Designing a nanobody against an apple UDP-glycosyltransferase domain protein

The residue that stands out at this site is a valine, a lone greasy side chain in a loop crowded with aspartate and glutamate. It belongs to the target, a UDP-glycosyltransferase domain-containing protein from Malus, and the binder is a 115-residue nanobody. Nothing here has been made or tested, so every structure and binding effect is a computed prediction.

Target sequence: MEQSKGRRVILFPLPFQGHINPMLELANILHSKGFSIAILHTNFNSLNPLTRNPYFTYHSIPVDLTETEVSFKDFTVLLSILNAKCVEPFRECLSGLLSDDVNSEDPIACLISDPLFNFTRSVAESFKLPRIVLRTGGAASFAVYAAFPLLKEKGYLPILD

Starting nanobody: EVQLVESGGGLVQAGESLRLSCAASGSLEDARLVGWYRQPPGKQREGVAAILWNGDAVYAESVKGRFAISKANAKNTVYLQMNSLRPEDTAVYYCKVDQGGRSYWGQGTQVTVSS

The two are predicted to dock like this:
Amino acid sequence: MEQSKGRRVILFPLPFQGHINPMLELANILHSKGFSIAILHTNFNSLNPLTRNPYFTYHSIPVDLTETEVSFKDFTVLLSILNAKCVEPFRECLSGLLSDDVNSEDPIACLISDPLFNFTRSVAESFKLPRIVLRTGGAASFAVYAAFPLLKEKGYLPILD
Amino acid sequence: EVQLVESGGGLVQAGESLRLSCAASGSLEDARLVGWYRQPPGKQREGVAAILWNGDAVYAESVKGRFAISKANAKNTVYLQMNSLRPEDTAVYYCKVDQGGRSYWGQGTQVTVSS
């Protein structure tokens, strides 16, 4: 069988609880289907090291937030700051992962990101990396489930006969 | 779906040159990586040379200065110029294209370098 084997998926959740958990649930599902999983996360609201899945790799994206910026109560303002400050650290992290992938037989299949991290679109395009967005929210559990056929149709899921 | 066909392998003496070609069934402009890999007798397949998404070429240390990878997008073809060949370069050489989140491989071409 000459199709790709053991392909990796990079997942980058928005660092808020309602967005992290569905992304991690999708990561577990993809892992059970044979993908290798890399989780990118900001150092803002970092993932708890004690509850991390030992079979995933985790990559911290440094974001330099001031005390004033962290204290903002308005979600829209904090989101805007995160979007502005995550771009370059994300690009650097992704560049490193893709450069390490050159010698691997298990290519990075795609990036799965949150739609509220809009900057990930242009960065992924610059690396010619397919990107899928995972919508999270009230009905977003259905959106996670609905995205699965697209992943399979586009060949991002392993197909083993 | 991308089909890849390698050619240009053969038997040569140490010090000689060979040029490998890899013809692709479709455009390579959207490829994140095109590259050459080799499997020496009794060993695992290893990377030789690749052209990355930004056009940069990277090489294994064992072949730097001797091998050159190039891509002709108009011909959907990837080349590997192999100079100053050594017996250690004996292997089956494979072309790989990473595109759309999938890897595509050719069937391989044998290169044998005698001393």
């Amino acid at each position: 069988m000459e199709q790709s084997k053991g392909r990796r998926v990079i997942l980058f959740p928005l660092p808020f609880q309602g967005h992290i958990n569905p992304m991690l649930e999708l990561a577990n599902i993809l892992h059970s289907k044979g993908f290798s999983i890399a989780i990118l996360h900001t150092n803002f609201n970092s993932l708890n090291p004690l509850t991390r899945n030992p079979y995933f790799t985790y990559h911290s994206i440094p974001v330099d937030l001031t005390e004033t910026e962290v204290s903002f109560k308005d979600f829209t303002v904090l989101l805007s700051i995160l979007n502005a400050k995550c771009v370059e650290p994300f690009r650097e992290c992704l560049s490193g992962l893709l450069s390490d992938d050159v010698n691997s037989e298990d290519p990075i299949a795609c990036l799965i990101s949150d739609p509220l991290f809009n900057f990930t679109r242009s960065v992924a395009e610059s690396f010619k990396l397919p990107r899928i967005v995972l919508r999270t929210g009230g009905a977003a559990s259905f959106a996670v489930y609905a995205a699965f056929p697209l992943l399979k149709e586009k060949g991002y899921l392993p197909i083993l006969d | 779906e991308v089909q890849l066909v390698e050619s240009g392998g053969g038997l040569v003496q140490a010090g000689e040159s060979l040029r490998l070609s890899c013809a692709a069934s479709g455009s390579l402009e959207d490829a994140r990586l095109v590259g050459w890999y080799r499997q020496p007798p009794g060993k695992q397949r290893e990377g030789v040379a690749a052209i990355l998404w930004n056009g940069d070429a990277v090489y294994a240390e064992s072949v730097k200065g001797r091998f050159a990878i190039s891509k002709a997008n108009a011909k959907n073809t990837v080349y590997l110029q192999m100079n100053s060949l050594r017996p250690e370069d004996t292997a089956v050489y494979y072309c790989k294209v990473d595109q759309g989140g999938r890897s595509y491989w050719g069937q391989g071409t044998q290169v044998t370098v005698s001393s």

Numbering runs sequentially along each chain, without an antibody scheme. At the start, the binder's Leu33 and Tyr37 meet that valine, target Val102, while its Arg32 and Trp53 lie against target Leu98 and Phe127 on neighbouring helices. The binder's Arg45 pairs with target Glu105. Each step mutates the incumbent, meaning the best design so far, and every mutation is in the binder.

The first step combines Trp53Gln in CDR2 with Arg102His in CDR3, and the binder may well hold the target less avidly, going by the prediction. Trp53 covers target Leu98 and Phe127, while the binder's Arg102 sits near the like charge of target Arg7. The variant has no reliable pose. Lost hydrophobic cover is a plausible cause, but this step cannot separate the mutations.

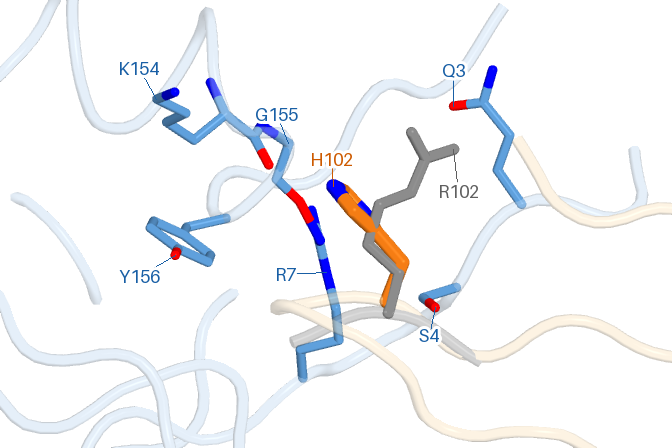
Arg102His laid onto the earlier pose near target Gln3, Ser4 and Arg7, with the old side chain gray, the new one orange and target residues blue. Only one of the repeated predictions is pictured each time, with dashes for its possible hydrogen bonds; the text counts only contacts that most of the models share.

The Gln99Arg change in CDR3 is predicted to hurt binding badly. The binder's Gln99 has no lasting contact with the target, yet with arginine there the complex cannot be placed with confidence. The contacts do not explain this.

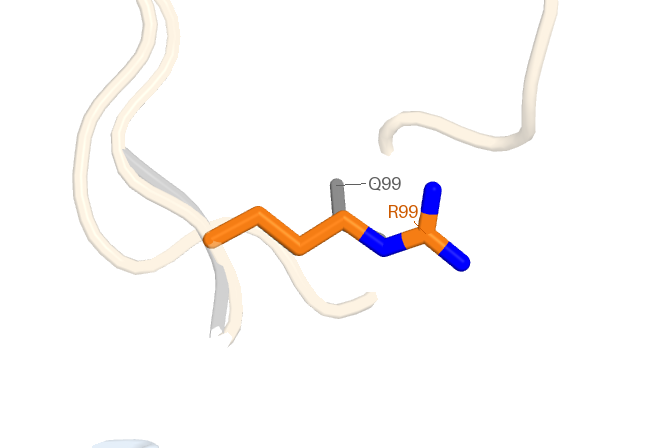
Gln99Arg laid onto the earlier pose, with no target residue close enough to draw.

In this binder, Arg32Glu, Ala50Asn and Gly101Ser together sharply reduce predicted binding, and no convincing pose remains. The binder's Ala50 and Gly101 only graze the target. Arg32, in CDR1, lies against target Leu98, Phe127 and Lys128, forms a salt bridge with Asp101 and hydrogen bonds to the Ile108 backbone. Reversing its charge is the obvious suspect, though not an isolated one.

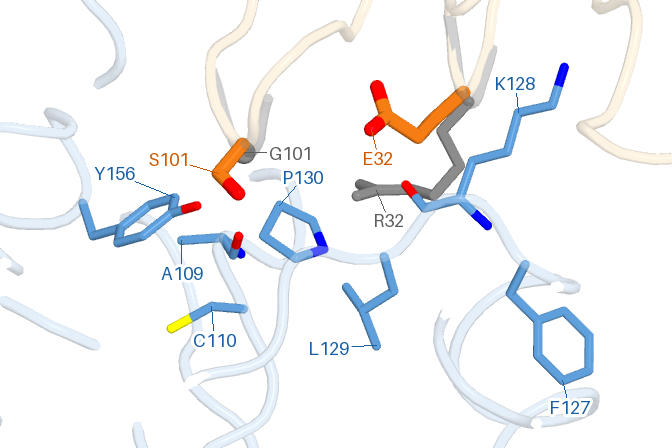
Arg32Glu and Gly101Ser laid onto the earlier pose near target Ala109, Phe127, Lys128 and Pro130.

If Glu29Pro goes ahead in CDR1, the incumbent is expected to be much the better binder. Glu29 uses its backbone to hydrogen bond to target Lys128, and the variant finds no dependable docking. Proline lacks an amide hydrogen and restricts the backbone, so it may disturb that bond or the shape of the loop.

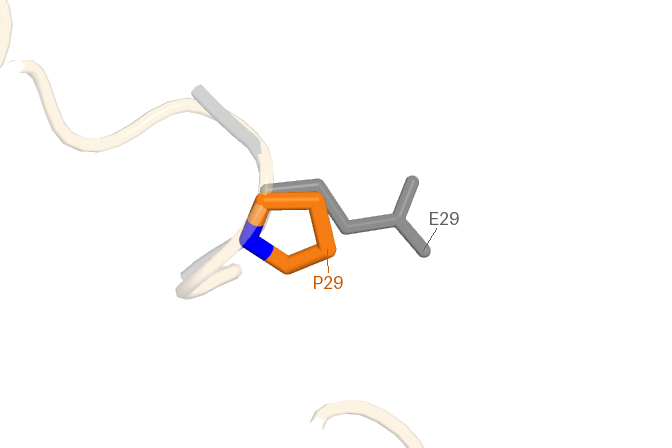
Glu29Pro laid onto the earlier pose, with no target residue in drawing range.

With Arg32Tyr, the modelled binder holds the target far less avidly and has no trustworthy pose. Tyrosine offers packing surface, but a rigid, neutral ring probably cannot copy the way arginine lies along target Leu98 and Phe127 while reaching polar partners with its tip.

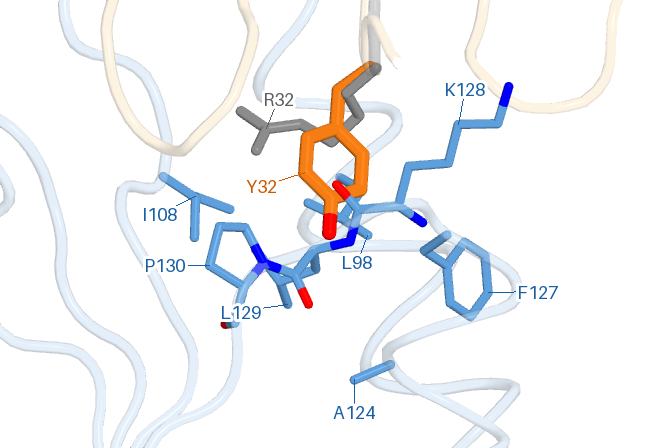
Arg32Tyr laid onto the earlier pose among target Leu98, Ile108, Phe127 and Lys128.

The combination of Leu52Ile, Gly101Ser and Ser103Asn is predicted to hurt binding severely. Beforehand, the binder's Leu52 brushes target Val102, its Gly101 skims the surface around target Ala109, and its Ser103 rests on target Pro107. Afterwards the pose is uncertain. Crowding around CDR3 is possible, but no single mutation can be blamed.

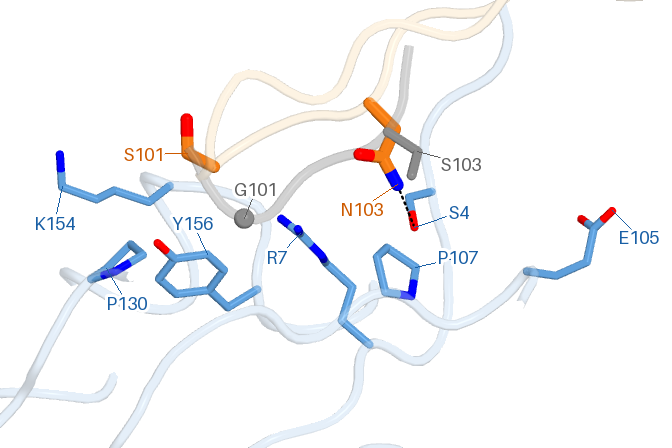
Gly101Ser and Ser103Asn near target Arg7, Glu105, Pro107 and Pro130.

In this binder, Val58Leu with Ser103Ala leaves predicted binding about the same. Neither residue at CDR2 position 58 keeps a steady contact, and alanine at 103 touches target Pro107 more lightly than serine does. The serine hydroxyl seems dispensable, but the incumbent stays.

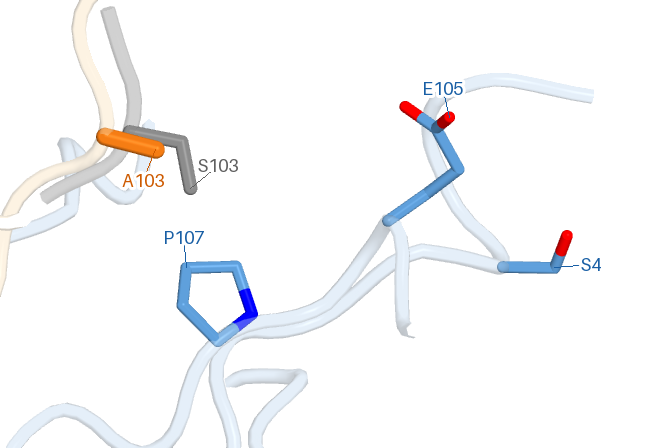
Ser103Ala beside target Ser4, Glu105 and Pro107.

If Arg102His goes ahead alone, the incumbent is expected to be roughly matched. Histidine replaces the like-charge encounter with target Arg7 with a hydrogen bond, which sounds attractive but brings no clear gain, so it is not kept. This does point to Trp53Gln as the likelier culprit in the first step.

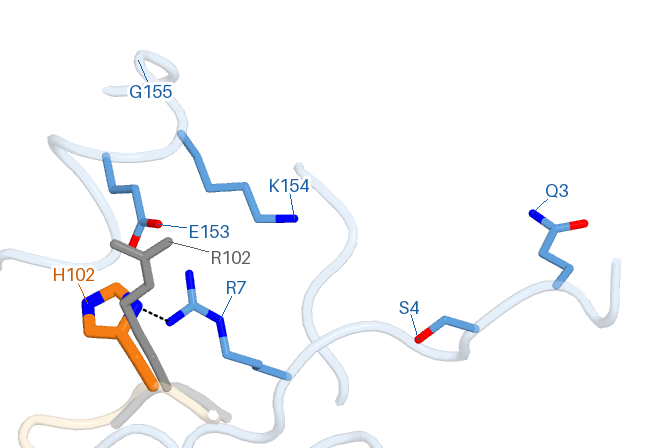
Arg102His near target Ser4, Arg7 and Lys154.

With Ala50Tyr and Ser103Ala, the binder is predicted to grip the target more avidly. Where Ala50 in CDR2 hardly reaches target Val102, tyrosine packs against it and hydrogen bonds to target Asn103, a sensible use of a ring with a polar tip. The binder's Ala103 still rests on target Pro107. The new contacts suggest tyrosine is responsible, though it is not tried alone. Both mutations enter the new incumbent.

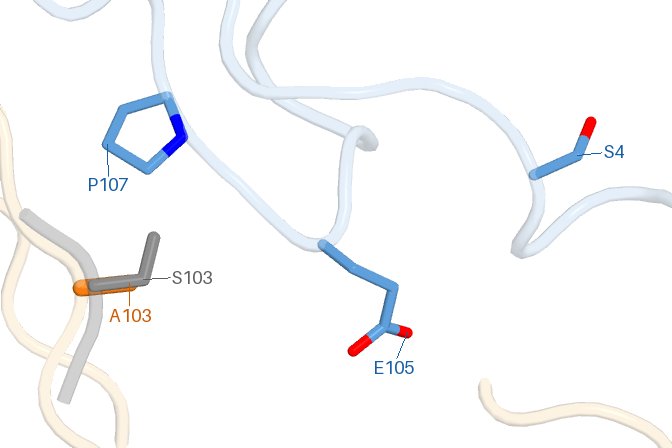
Ser103Ala next to target Glu105 and Pro107, with Ser4 also drawn.

The Arg102Trp change helps predicted binding. The binder loses its positive charge near target Arg7, and the indole lies against target Lys5, whose long aliphatic stretch suits a flat ring. Since histidine also relieves the repulsion without a clear benefit, the added packing probably matters. Trp102 is carried forward.

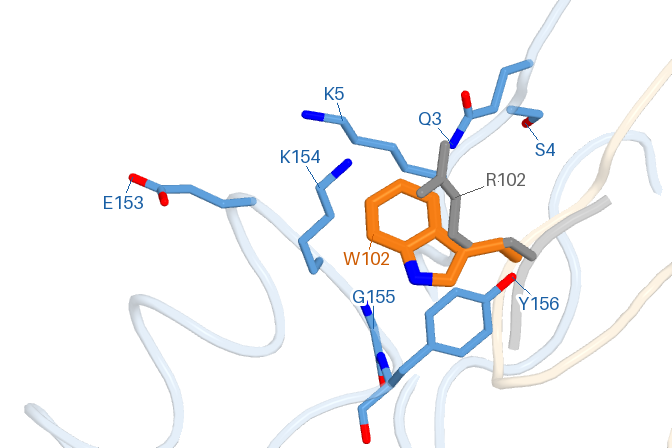
Arg102Trp near target Gln3, Lys5, Lys154 and Tyr156.

In this binder, Arg32Phe greatly reduces computed binding, leaving no credible pose. Phenylalanine might seem a natural partner for target Leu98 and Phe127, but it cannot supply arginine's salt bridge or side-chain hydrogen bond. As with tyrosine, hydrophobic bulk appears to be a poor substitute.

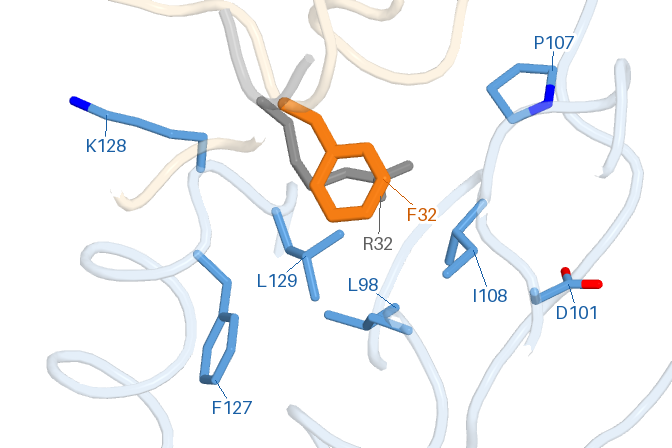
Arg32Phe among target Leu98, Asp101, Ile108 and Phe127.

If Leu33Arg goes ahead in CDR1, the prediction has it about level with the incumbent. Arginine keeps leucine's packing on target Val102 and adds hydrogen bonds to the backbone of target Asp101, Val102 and Ser104. The binder's Tyr37 and Lys96 also gain contact with target Glu105. However, Arg32 loses its bond to target Ile108, and Tyr37 its bond to target Val102. Gains and losses seem to cancel, and the mutation is not kept.

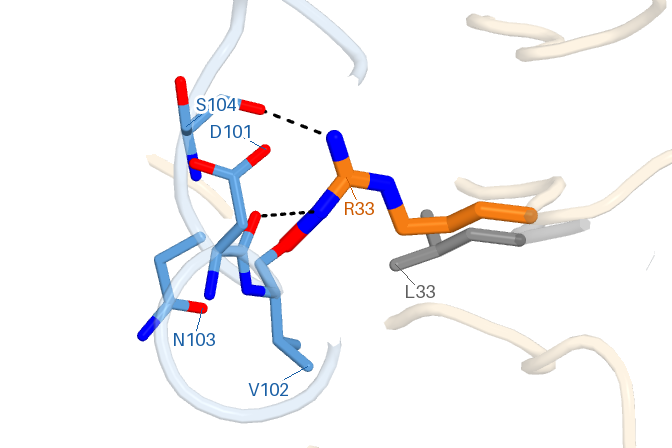
Leu33Arg beside target Asp101, Val102, Asn103 and Ser104.

With Glu29Ser, Arg32Lys and Leu33Phe together, the binder is expected to bind far less avidly. These CDR1 positions contact target Lys128, the Leu98 and Phe127 patch, and Val102, respectively, and the variant cannot be docked reliably. Lysine preserves the charge at 32, but the accompanying mutations prevent a verdict on lysine itself.

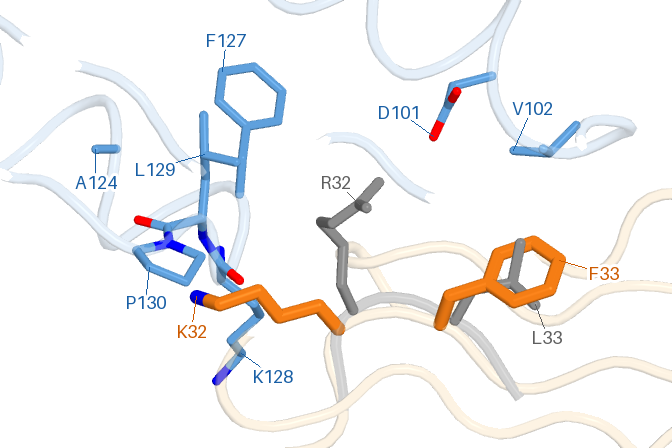
Arg32Lys and Leu33Phe laid onto the earlier pose near target Asp101, Val102, Phe127 and Lys128.

The Gly101Ser change alone is essentially neutral for predicted binding. In this incumbent, the binder's Gly101 makes a backbone hydrogen bond with target Gly6. Serine instead bonds to target Arg7 and the Ala109 backbone, and packs against Ala109. Meanwhile, the binder's Arg32 trades its salt bridge with target Asp101 for a bond to the target's Lys128 backbone. Glycine stays, but serine's tolerance here suggests that its companion mutations drive the earlier losses.

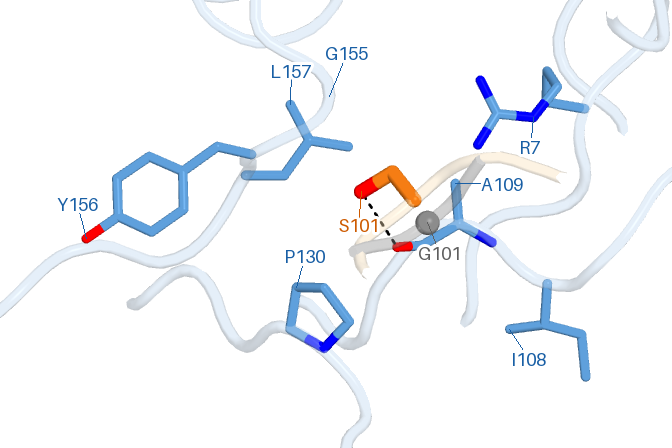
Gly101Ser near target Arg7, Ile108, Ala109 and Pro130.

In this binder, Leu33Arg, Tyr50Ala and Ala57Thr together boost predicted binding. Arg33 exchanges leucine's packing for hydrogen bonds to the backbone of target Asp101 and Val102. Position 50 gives up its contacts, and CDR2 position 57 has no steady ones before or after. The framework's Tyr37 now engages target Ser104 and Glu105, while Arg32 loses its salt bridge, its bond to target Ile108 and its packing on target Phe127. Arg33 is neutral alongside Tyr50, so removing the ring may let the target loop settle differently, though a role for Thr57 cannot be excluded. All three are carried forward.

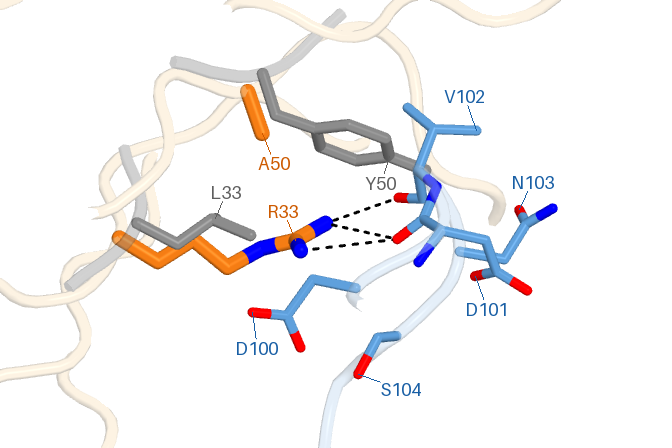
Leu33Arg and Tyr50Ala by the target loop from Asp100 to Ser104.

If Trp53Val goes ahead, the incumbent is predicted to remain the better binder by a wide margin. Valine still touches target Phe127 and Lys128 but no longer reaches Leu98. The binder's Glu29 and Arg33 lose their bonds to target Lys128 and Val102, respectively. A new salt bridge from the binder's Asp30 to target Lys128 and restored Arg32 contacts do not compensate. Together with the glutamine variant, this suggests the patch needs tryptophan's breadth.

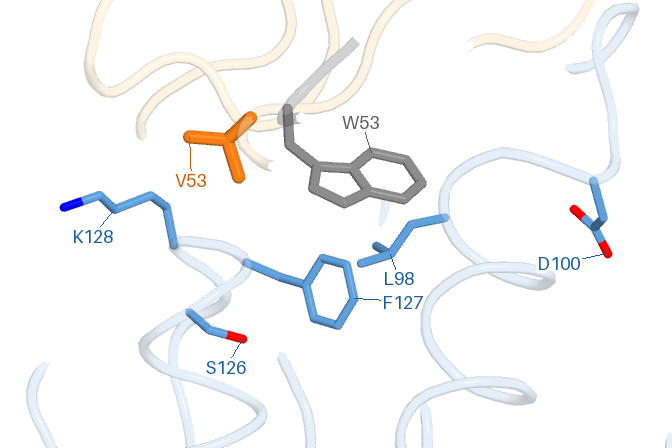
Trp53Val facing target Leu98, Ser126, Phe127 and Lys128.

With Arg32Val, the modelled binder holds the target less avidly. Arginine here packs against target Leu98 and Lys128 and hydrogen bonds to the Phe127 backbone, whereas valine keeps only the Lys128 contact. New contacts from the binder's Arg33 to target Ser99 and from its Val58 to target Asp100 fall short. With the salt bridge already gone, arginine's value seems to include its reach and hydrogen bonding.

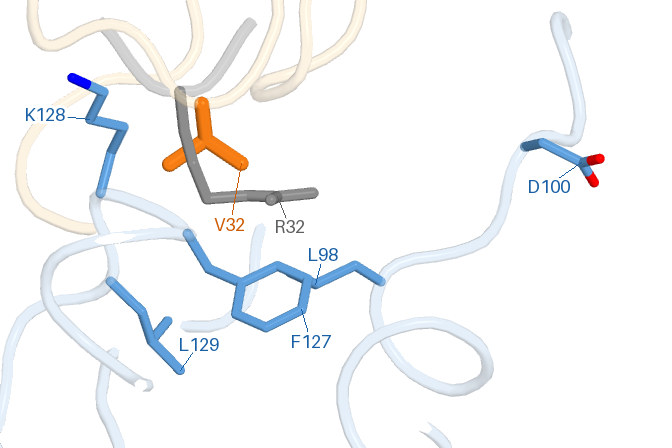
Arg32Val near target Leu98, Phe127 and Lys128.

The best design overall carries Leu33Arg, Ala57Thr, Arg102Trp and Ser103Ala, with position 50 back at alanine. It is predicted to bind far better than the start, although confidence in its interface is only moderate.

Final nanobody: EVQLVESGGGLVQAGESLRLSCAASGSLEDARRVGWYRQPPGKQREGVAAILWNGDTVYAESVKGRFAISKANAKNTVYLQMNSLRPEDTAVYYCKVDQGGWAYWGQGTQVTVSS

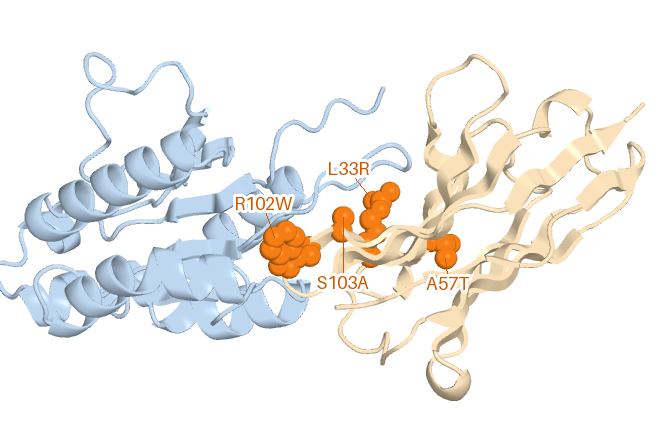
The final complex, with the target pale blue, the binder pale orange and the side chains that differ from the start as orange spheres.

What the predictions favor against this target is firm cover of its Leu98, Phe127 and Lys128 patch, using a broad aromatic at binder position 53 and a long, flexible, hydrogen-bonding arginine at 32. The backbone at binder position 29 should stay free to bond with target Lys128.

Along the target's acidic loop, they favor polar groups that reach the backbone, notably the binder's Arg33 in company with Ala50 and Thr57. The binder's Tyr37, Arg45, Lys96 and Trp105 surround target Glu105, and its Leu52 and Val58 rest on target Asp100 and Val102, though none of these is tested alone. In CDR3, a small residue at 103 suits target Pro107, and tryptophan is favored at 102, even though its packing on target Lys5 is not evident in the final model.

The predictions argue against shrinking Trp53, replacing Arg32 with an aromatic or a short side chain, and putting proline at 29 or arginine at 99. They also caution against trusting a new hydrogen bond by itself, since several appear here without any gain in predicted binding.